# Fitting a nanobody to an anti-sigma factor antagonist

How does a binder cover a mostly helical surface where greasy side chains lie among small, polar and charged ones? It must bury nonpolar groups while leaving polar groups a partner or access to water. Here the target is an anti-sigma factor antagonist from an Oscillospiraceae bacterium, and the binder is a nanobody. All structures and effects on binding are predicted, not measured.

Target sequence: MNSDSSVEIVTQGKTVTAYLKGEIDHHNAGALRQRIDEAVTHRQPEILSLDFAGVSFMDSSGIGLVMGRYRLIENTGCQFYITNLSPHAYKVMQLAGLEKIAMLKKRKDERK

Starting nanobody: EVQLVESGGGLVQAGGSLRLSCVASGITISRYALAWYRQPPGNERDWVATIFGDGTLYADSVKGRFTVSRDNAKNTLYLQMNSLEPEDTATYYCWDAEHQIWGQGTLVTVSS

In silico complex, binder last:
Amino acid sequence: MNSDSSVEIVTQGKTVTAYLKGEIDHHNAGALRQRIDEAVTHRQPEILSLDFAGVSFMDSSGIGLVMGRYRLIENTGCQFYITNLSPHAYKVMQLAGLEKIAMLKKRKDERK
Amino acid sequence: EVQLVESGGGLVQAGGSLRLSCVASGITISRYALAWYRQPPGNERDWVATIFGDGTLYADSVKGRFTVSRDNAKNTLYLQMNSLEPEDTATYYCWDAEHQIWGQGTLVTVSS
């Protein structure tokens, strides 16, 4: 039922960071968003960040994950970040128009 | 094979309306993020709207005038365009985020 995925929620002050790991697809996105939504609802953060450094694969359900979290926070004043995106995931999210609702950040290429 | 075919473009007077269609084959559109883009003559493609599940996002320039929707039974994405202005003149494309496939486009010309 669930695939190889998880999320680690870290709260620090008024920041909630969700560290996503593994594969994100239509089979597991529901559990991931439930964990994130519980943390956001409980903490009511000023900053929500979804971190993709540990994500090895993402289908288009990753777009839904972002859009749904935006709906949860859009009228709260919470700033929304999507961090450590692979070049592929960044392009897909940018093409889906997600820069309108979140700050998208690519993973830095440290070998450059 | 995944294909997207846009239709419904044409010449319309400013203030008028058009509905564009994007018929998909090879995918079930209800499972994926889909978007409309437009390319004004001599310019880059600009994002217009995204739909995934029940969620929608719009570019500021079209919000309140354009509505994206879909008919899952017909596997078709729609863009309802109201209150059209000459600056809406463009070739309109649909885009599938999962397969990163574009349609061939349909031309909309808005005359003053």

Numbering is sequential along each chain, without an antibody scheme. Each step alters the incumbent, the best design so far, and is compared with it.

## Step 1

What does serine in place of Phe52, in CDR2, do?

Computed binding goes up, and this becomes the incumbent. The ring lay against target Ser61, Gly64 and Met67, while serine only grazes the last two. However, binder Ala33 gains a backbone hydrogen bond to target Ser60, and binder Thr50 and Asp54 meet target Met67 and Gly64 respectively. The nanobody may be settling differently.

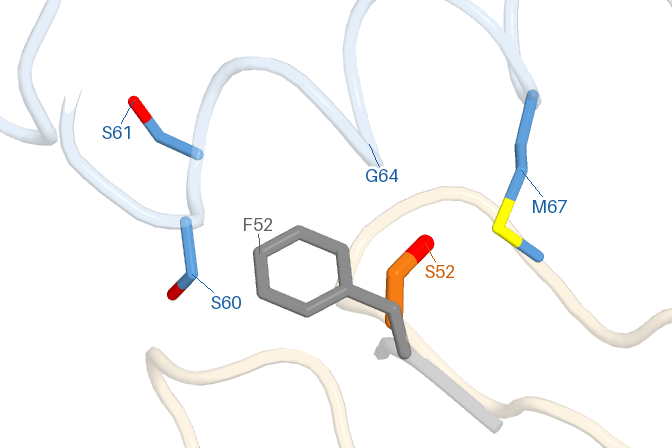
Serine in place of Phe52 near target Ser60, Ser61, Gly64 and Met67, with the old side chain gray, the new orange and target residues blue. Throughout, dashed lines are the polar contacts of just the one model drawn; the discussion ignores those that don't recur across predictions.

## Step 2

How does CDR2 take aspartate in place of Thr50 and histidine in place of Leu57?

The pair is computed to be strongly unfavorable, with no reliable pose. Thr50 touched target Met67 and hydrogen-bonded to the Ala96 backbone; Leu57 rested on target Tyr70 and Ile101. Added polarity may suit this greasy patch poorly.

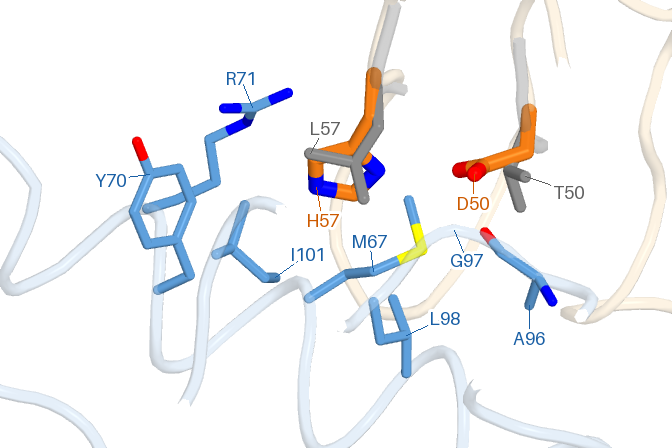
Aspartate 50 and histidine 57, laid onto the earlier pose near target Met67, Tyr70, Ala96 and Ile101.

## Step 3

What follows from phenylalanine in place of Tyr32 (CDR1) and arginine in place of Glu98 (CDR3)?

Computed binding goes down. Either ring at 32 merely brushes target Ser60. Glu98 sat beside the like-charged target Asp59, yet arginine forms no salt bridge there and loses the hydrogen bond to the Ser60 backbone, a plausible cost.

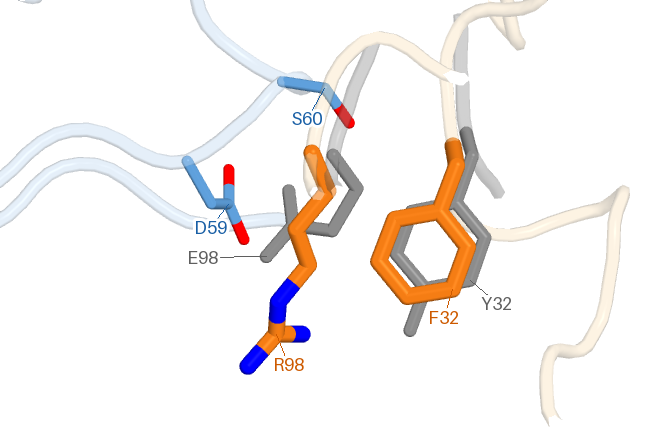
Arginine 98 and phenylalanine 32 near target Asp59 and Ser60.

## Step 4

What about serine in place of Thr56 and asparagine in place of Tyr58, both in CDR2, with tyrosine in place of Glu98?

Computed binding falls sharply. Position 56 keeps its backbone hydrogen bond to target Arg71, and 58 loses only a glancing contact with target Lys100. Tyr98 finds no lasting partner, and binder Ala33 also releases target Ser60. Losing both bonds to that serine may matter most.

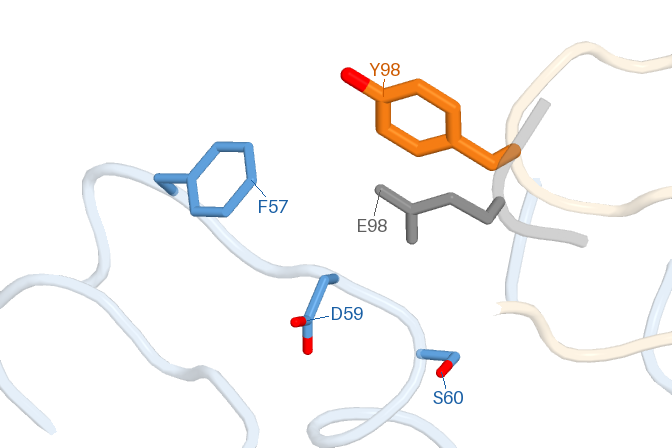
Tyrosine in place of Glu98 near target Phe57, Asp59 and Ser60.

## Step 5

How do methionine in place of Ala33 (CDR1) and valine in place of Trp95 (CDR3) fare?

They are computed to be unfavorable. Methionine keeps target Ile63 and reaches Val92, but the backbone bond to Ser60 disappears. Valine seems too short to cover target Leu95 and Ala96 as tryptophan did.

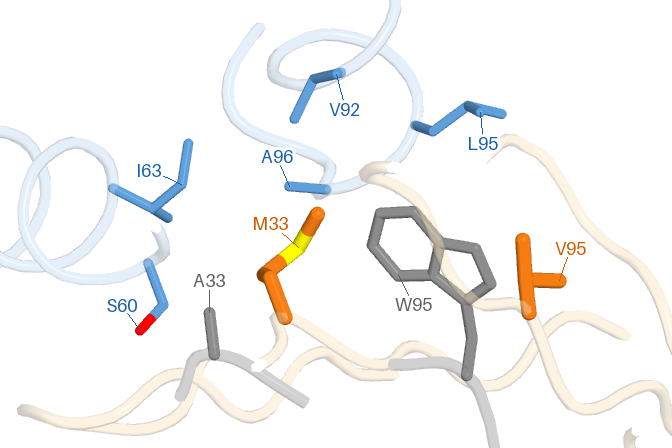
Methionine 33 and valine 95 near target Ser60, Ile63, Val92, Leu95 and Ala96.

## Step 6

What happens with glycine in place of Thr50, glutamate in place of Asp54 and phenylalanine in place of Leu57?

Computed binding drops steeply, leaving no trustworthy pose. Glycine removes threonine's hydroxyl and packing surface, glutamate lengthens a side chain that paired with target Arg33 and Arg69, and phenylalanine adds bulk near target Ile101. Any could be responsible.

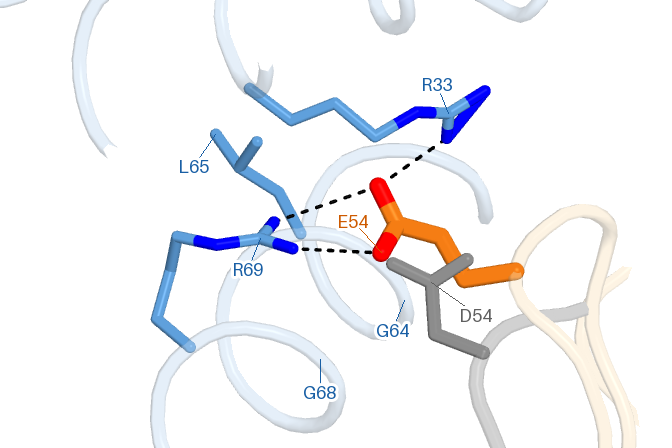
Glutamate in place of Asp54 near target Arg33, Gly64 and Arg69.

## Step 7

What is the effect of tyrosine in place of Ala97, in CDR3?

This substitution alone is computed to be highly unfavorable, and the pose becomes uncertain. Alanine lightly touched target Ser60, Ile63 and Val92, in a space probably too tight for a ring.

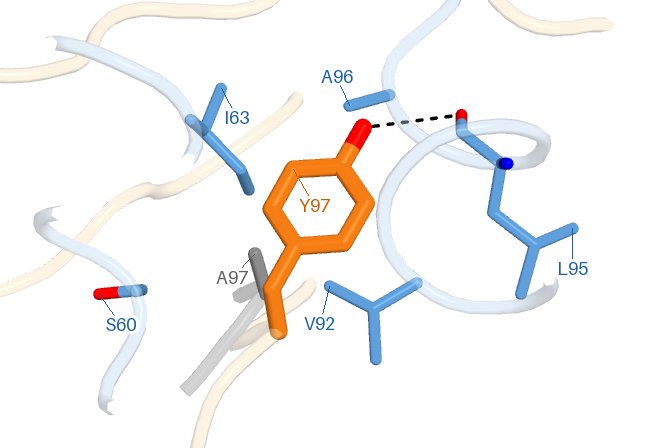
Tyrosine in place of Ala97 near target Ser60, Ile63 and Val92.

## Step 8

How do serine in place of Ala33 and methionine in place of Trp95 compare?

Computed binding is about level, so the incumbent stays. Serine retains target Ile63, and methionine retains Leu95 but not Ala96. The backbone bond to target Ser60 passes from binder position 33 to Arg31, and binder Gln100 meets target Lys91 and Leu95, perhaps compensating.

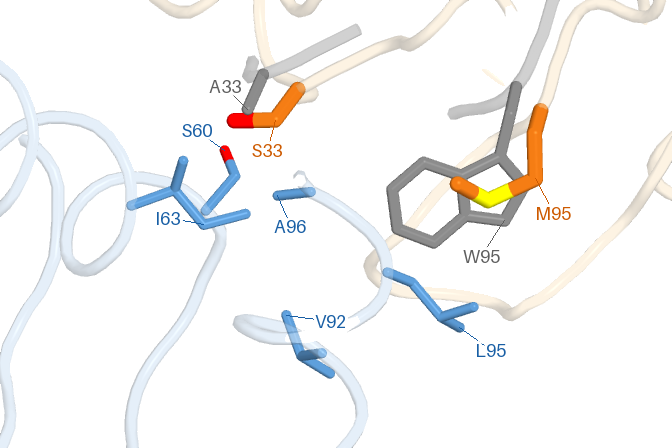
Serine 33 and methionine 95 near target Ser60, Ile63, Leu95 and Ala96.

## Step 9

What comes of valine in place of Arg31 (CDR1), alanine in place of Ser52 and leucine in place of Asp54?

The set is computed to be roughly neutral and is not kept. Valine still touches target His26, and alanine nestles against target Ile63 and Met67. Leucine forfeits the salt bridges to target Arg33 and Arg69, so these seem dispensable or offset by the new packing.

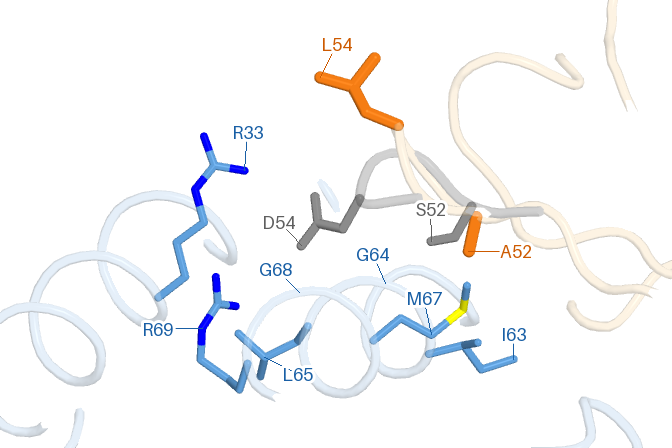
Leucine 54 and alanine 52 near target Arg33, Ile63, Met67 and Arg69.

## Step 10

What do proline in place of Ala33 and arginine in place of Leu57 bring?

Computed binding goes far down, with no dependable pose. Proline lacks the backbone NH that may supply the bond to target Ser60, while arginine puts charge where leucine met target Tyr70 and Ile101. Their effects cannot be separated.

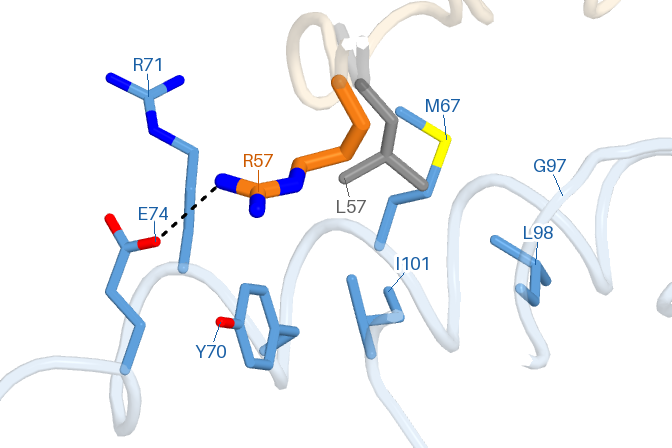
Arginine in place of Leu57 near target Met67, Tyr70, Arg71 and Ile101.

## Step 11

How does lysine in place of Ser52 behave?

It is computed to be very unfavorable, and the nanobody adopts a different pose. Serine sat near target Gly64 and Met67; lysine just skims target Glu99. The original spot probably cannot accommodate a buried charge.

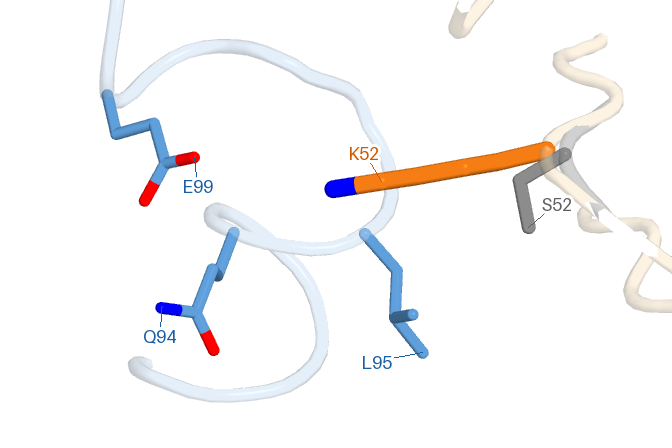
Lysine in place of Ser52 near target Gln94, Leu95 and Glu99, with the old binder laid onto the new pose.

## Step 12

What results from leucine in place of Gly55 and isoleucine in place of Leu57, both in CDR2?

The pair is computed to be favorable and becomes the incumbent. Glycine hardly reached target Met67, whereas leucine lies against Met67 and Arg71. Isoleucine keeps target Ile101 and trades Tyr70 for Met67. Fuller cover of the methionine plausibly outweighs the loss of binder Ala33's bond to target Ser60.

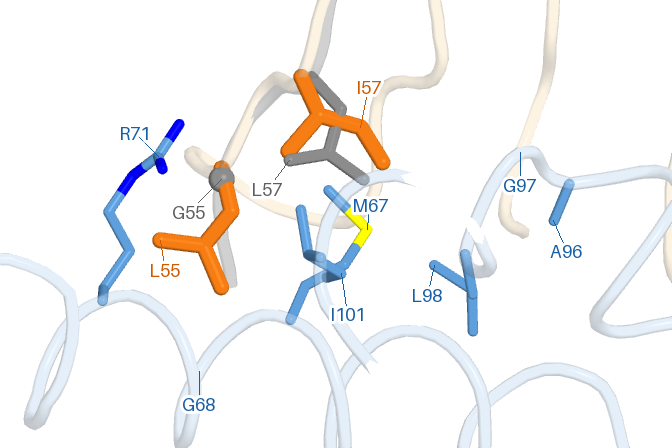
Leucine 55 and isoleucine 57 near target Met67, Arg71 and Ile101.

## Step 13

What does arginine in place of Thr50 do?

Computed binding plunges, and no convincing pose remains. Threonine fitted against target Met67 and Ala96 and bonded to the latter's backbone. With aspartate and glycine also appearing in variants that lost their pose, this position seems to favor a compact, uncharged hydrogen-bond donor.

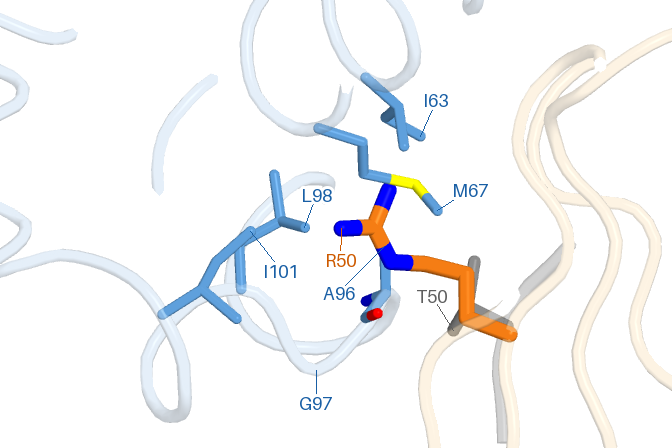
Arginine in place of Thr50, laid onto the earlier pose near target Ile63, Met67 and Ala96.

## Step 14

And aspartate in place of Arg31 with alanine in place of Ser52?

Computed binding hardly moves, and the incumbent stands. Alanine touches target Met67 as serine did. Position 31 loses its hydrogen bond to target His26, which apparently contributes little.

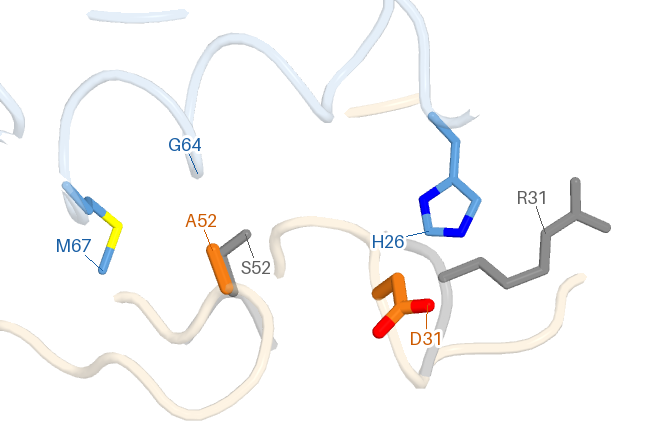
Alanine 52 and aspartate 31 near target His26, Gly64 and Met67.

## Step 15

What about valine in place of Leu55 and aspartate in place of Glu98?

Computed binding is essentially unchanged, and neither is kept. Valine still covers target Met67 and Arg71. Aspartate preserves hydrogen bonds to the side chain and backbone of target Ser60, suggesting that either acid serves despite nearby target Asp59.

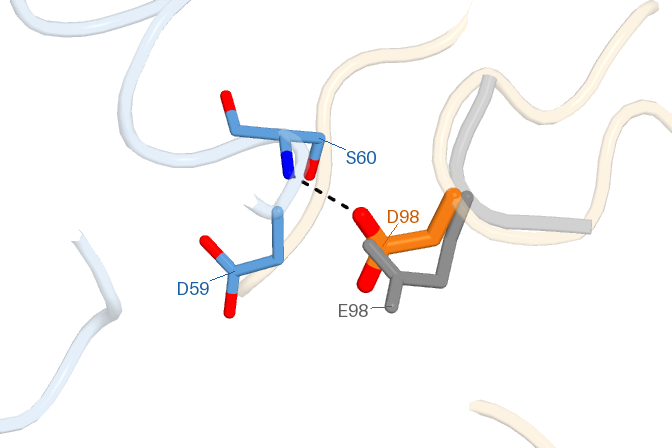
Aspartate in place of Glu98 beside target Asp59 and Ser60.

## Step 16

How do glycine in place of Arg31, histidine in place of Tyr32 and phenylalanine in place of Ser52 fare?

Computed binding rises, making this the incumbent. Glycine gives up target His26 and, like histidine, only brushes target Ser60. Phenylalanine leaves target Met67 to lie across Ser60, Ser61 and Gly64. Binder Ala33 regains its bond to target Ser60, and binder Leu55 reaches target Gly68. Since removing this ring helped in step 1, its value may depend on its neighbors, though no variant isolates it here.

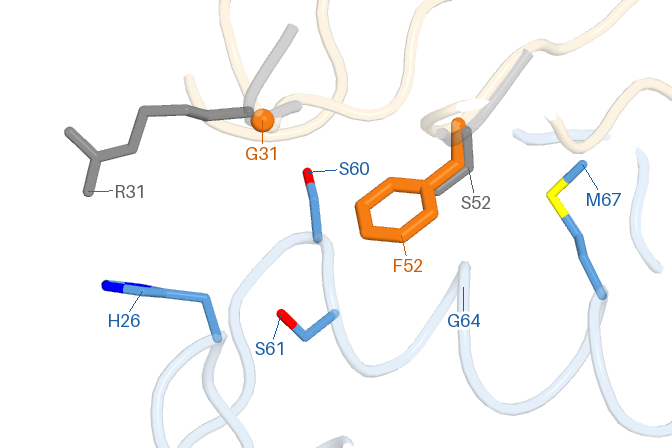
Phenylalanine 52 and glycine 31 near target His26, Ser60, Ser61, Gly64 and Met67.

## The resulting design

The step 16 design is the best overall, with a confidently modelled interface and computed binding far above the start. It carries Gly31, His32, Leu55 and Ile57, with Phe52 restored.

Final nanobody: EVQLVESGGGLVQAGGSLRLSCVASGITISGHALAWYRQPPGNERDWVATIFGDLTIYADSVKGRFTVSRDNAKNTLYLQMNSLEPEDTATYYCWDAEHQIWGQGTLVTVSS

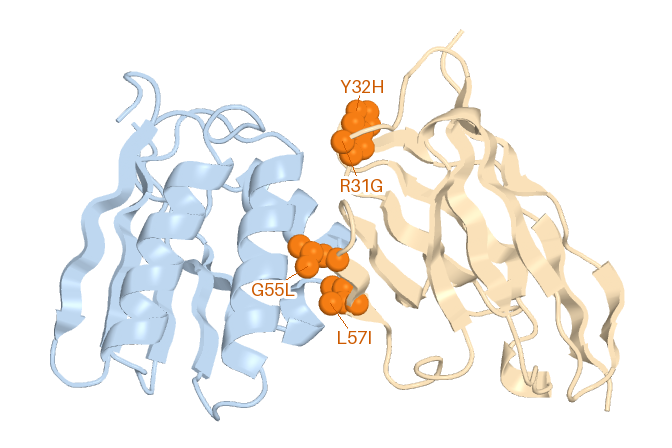
The final complex, with the target pale blue, the binder pale orange and side chains that differ from the start as orange spheres.

## What this target wants

The predictions favor nonpolar cover of target Met67 and Ile101, supplied by branched aliphatic residues at binder positions 55 and 57, and binder Thr50 bonding to the target Ala96 backbone. Binder Tyr37, Trp47 and a sizable hydrophobic residue at 95 cover the stretch from target Leu95 to Gly97, while binder Asp60 pairs with target Lys100.

Around target Ser60, they favor a small residue at binder position 33 and an acid at 98. Binder position 52 accepts serine, alanine or phenylalanine, depending on context, and 31 is permissive.

The clearest things to avoid in the binder are a long, positively charged side chain at 50 or 52 and a bulky ring at 97. Polar or aromatic residues at 57 and loss of the acid at 98 also accompany lower computed binding, though only in combination with other substitutions.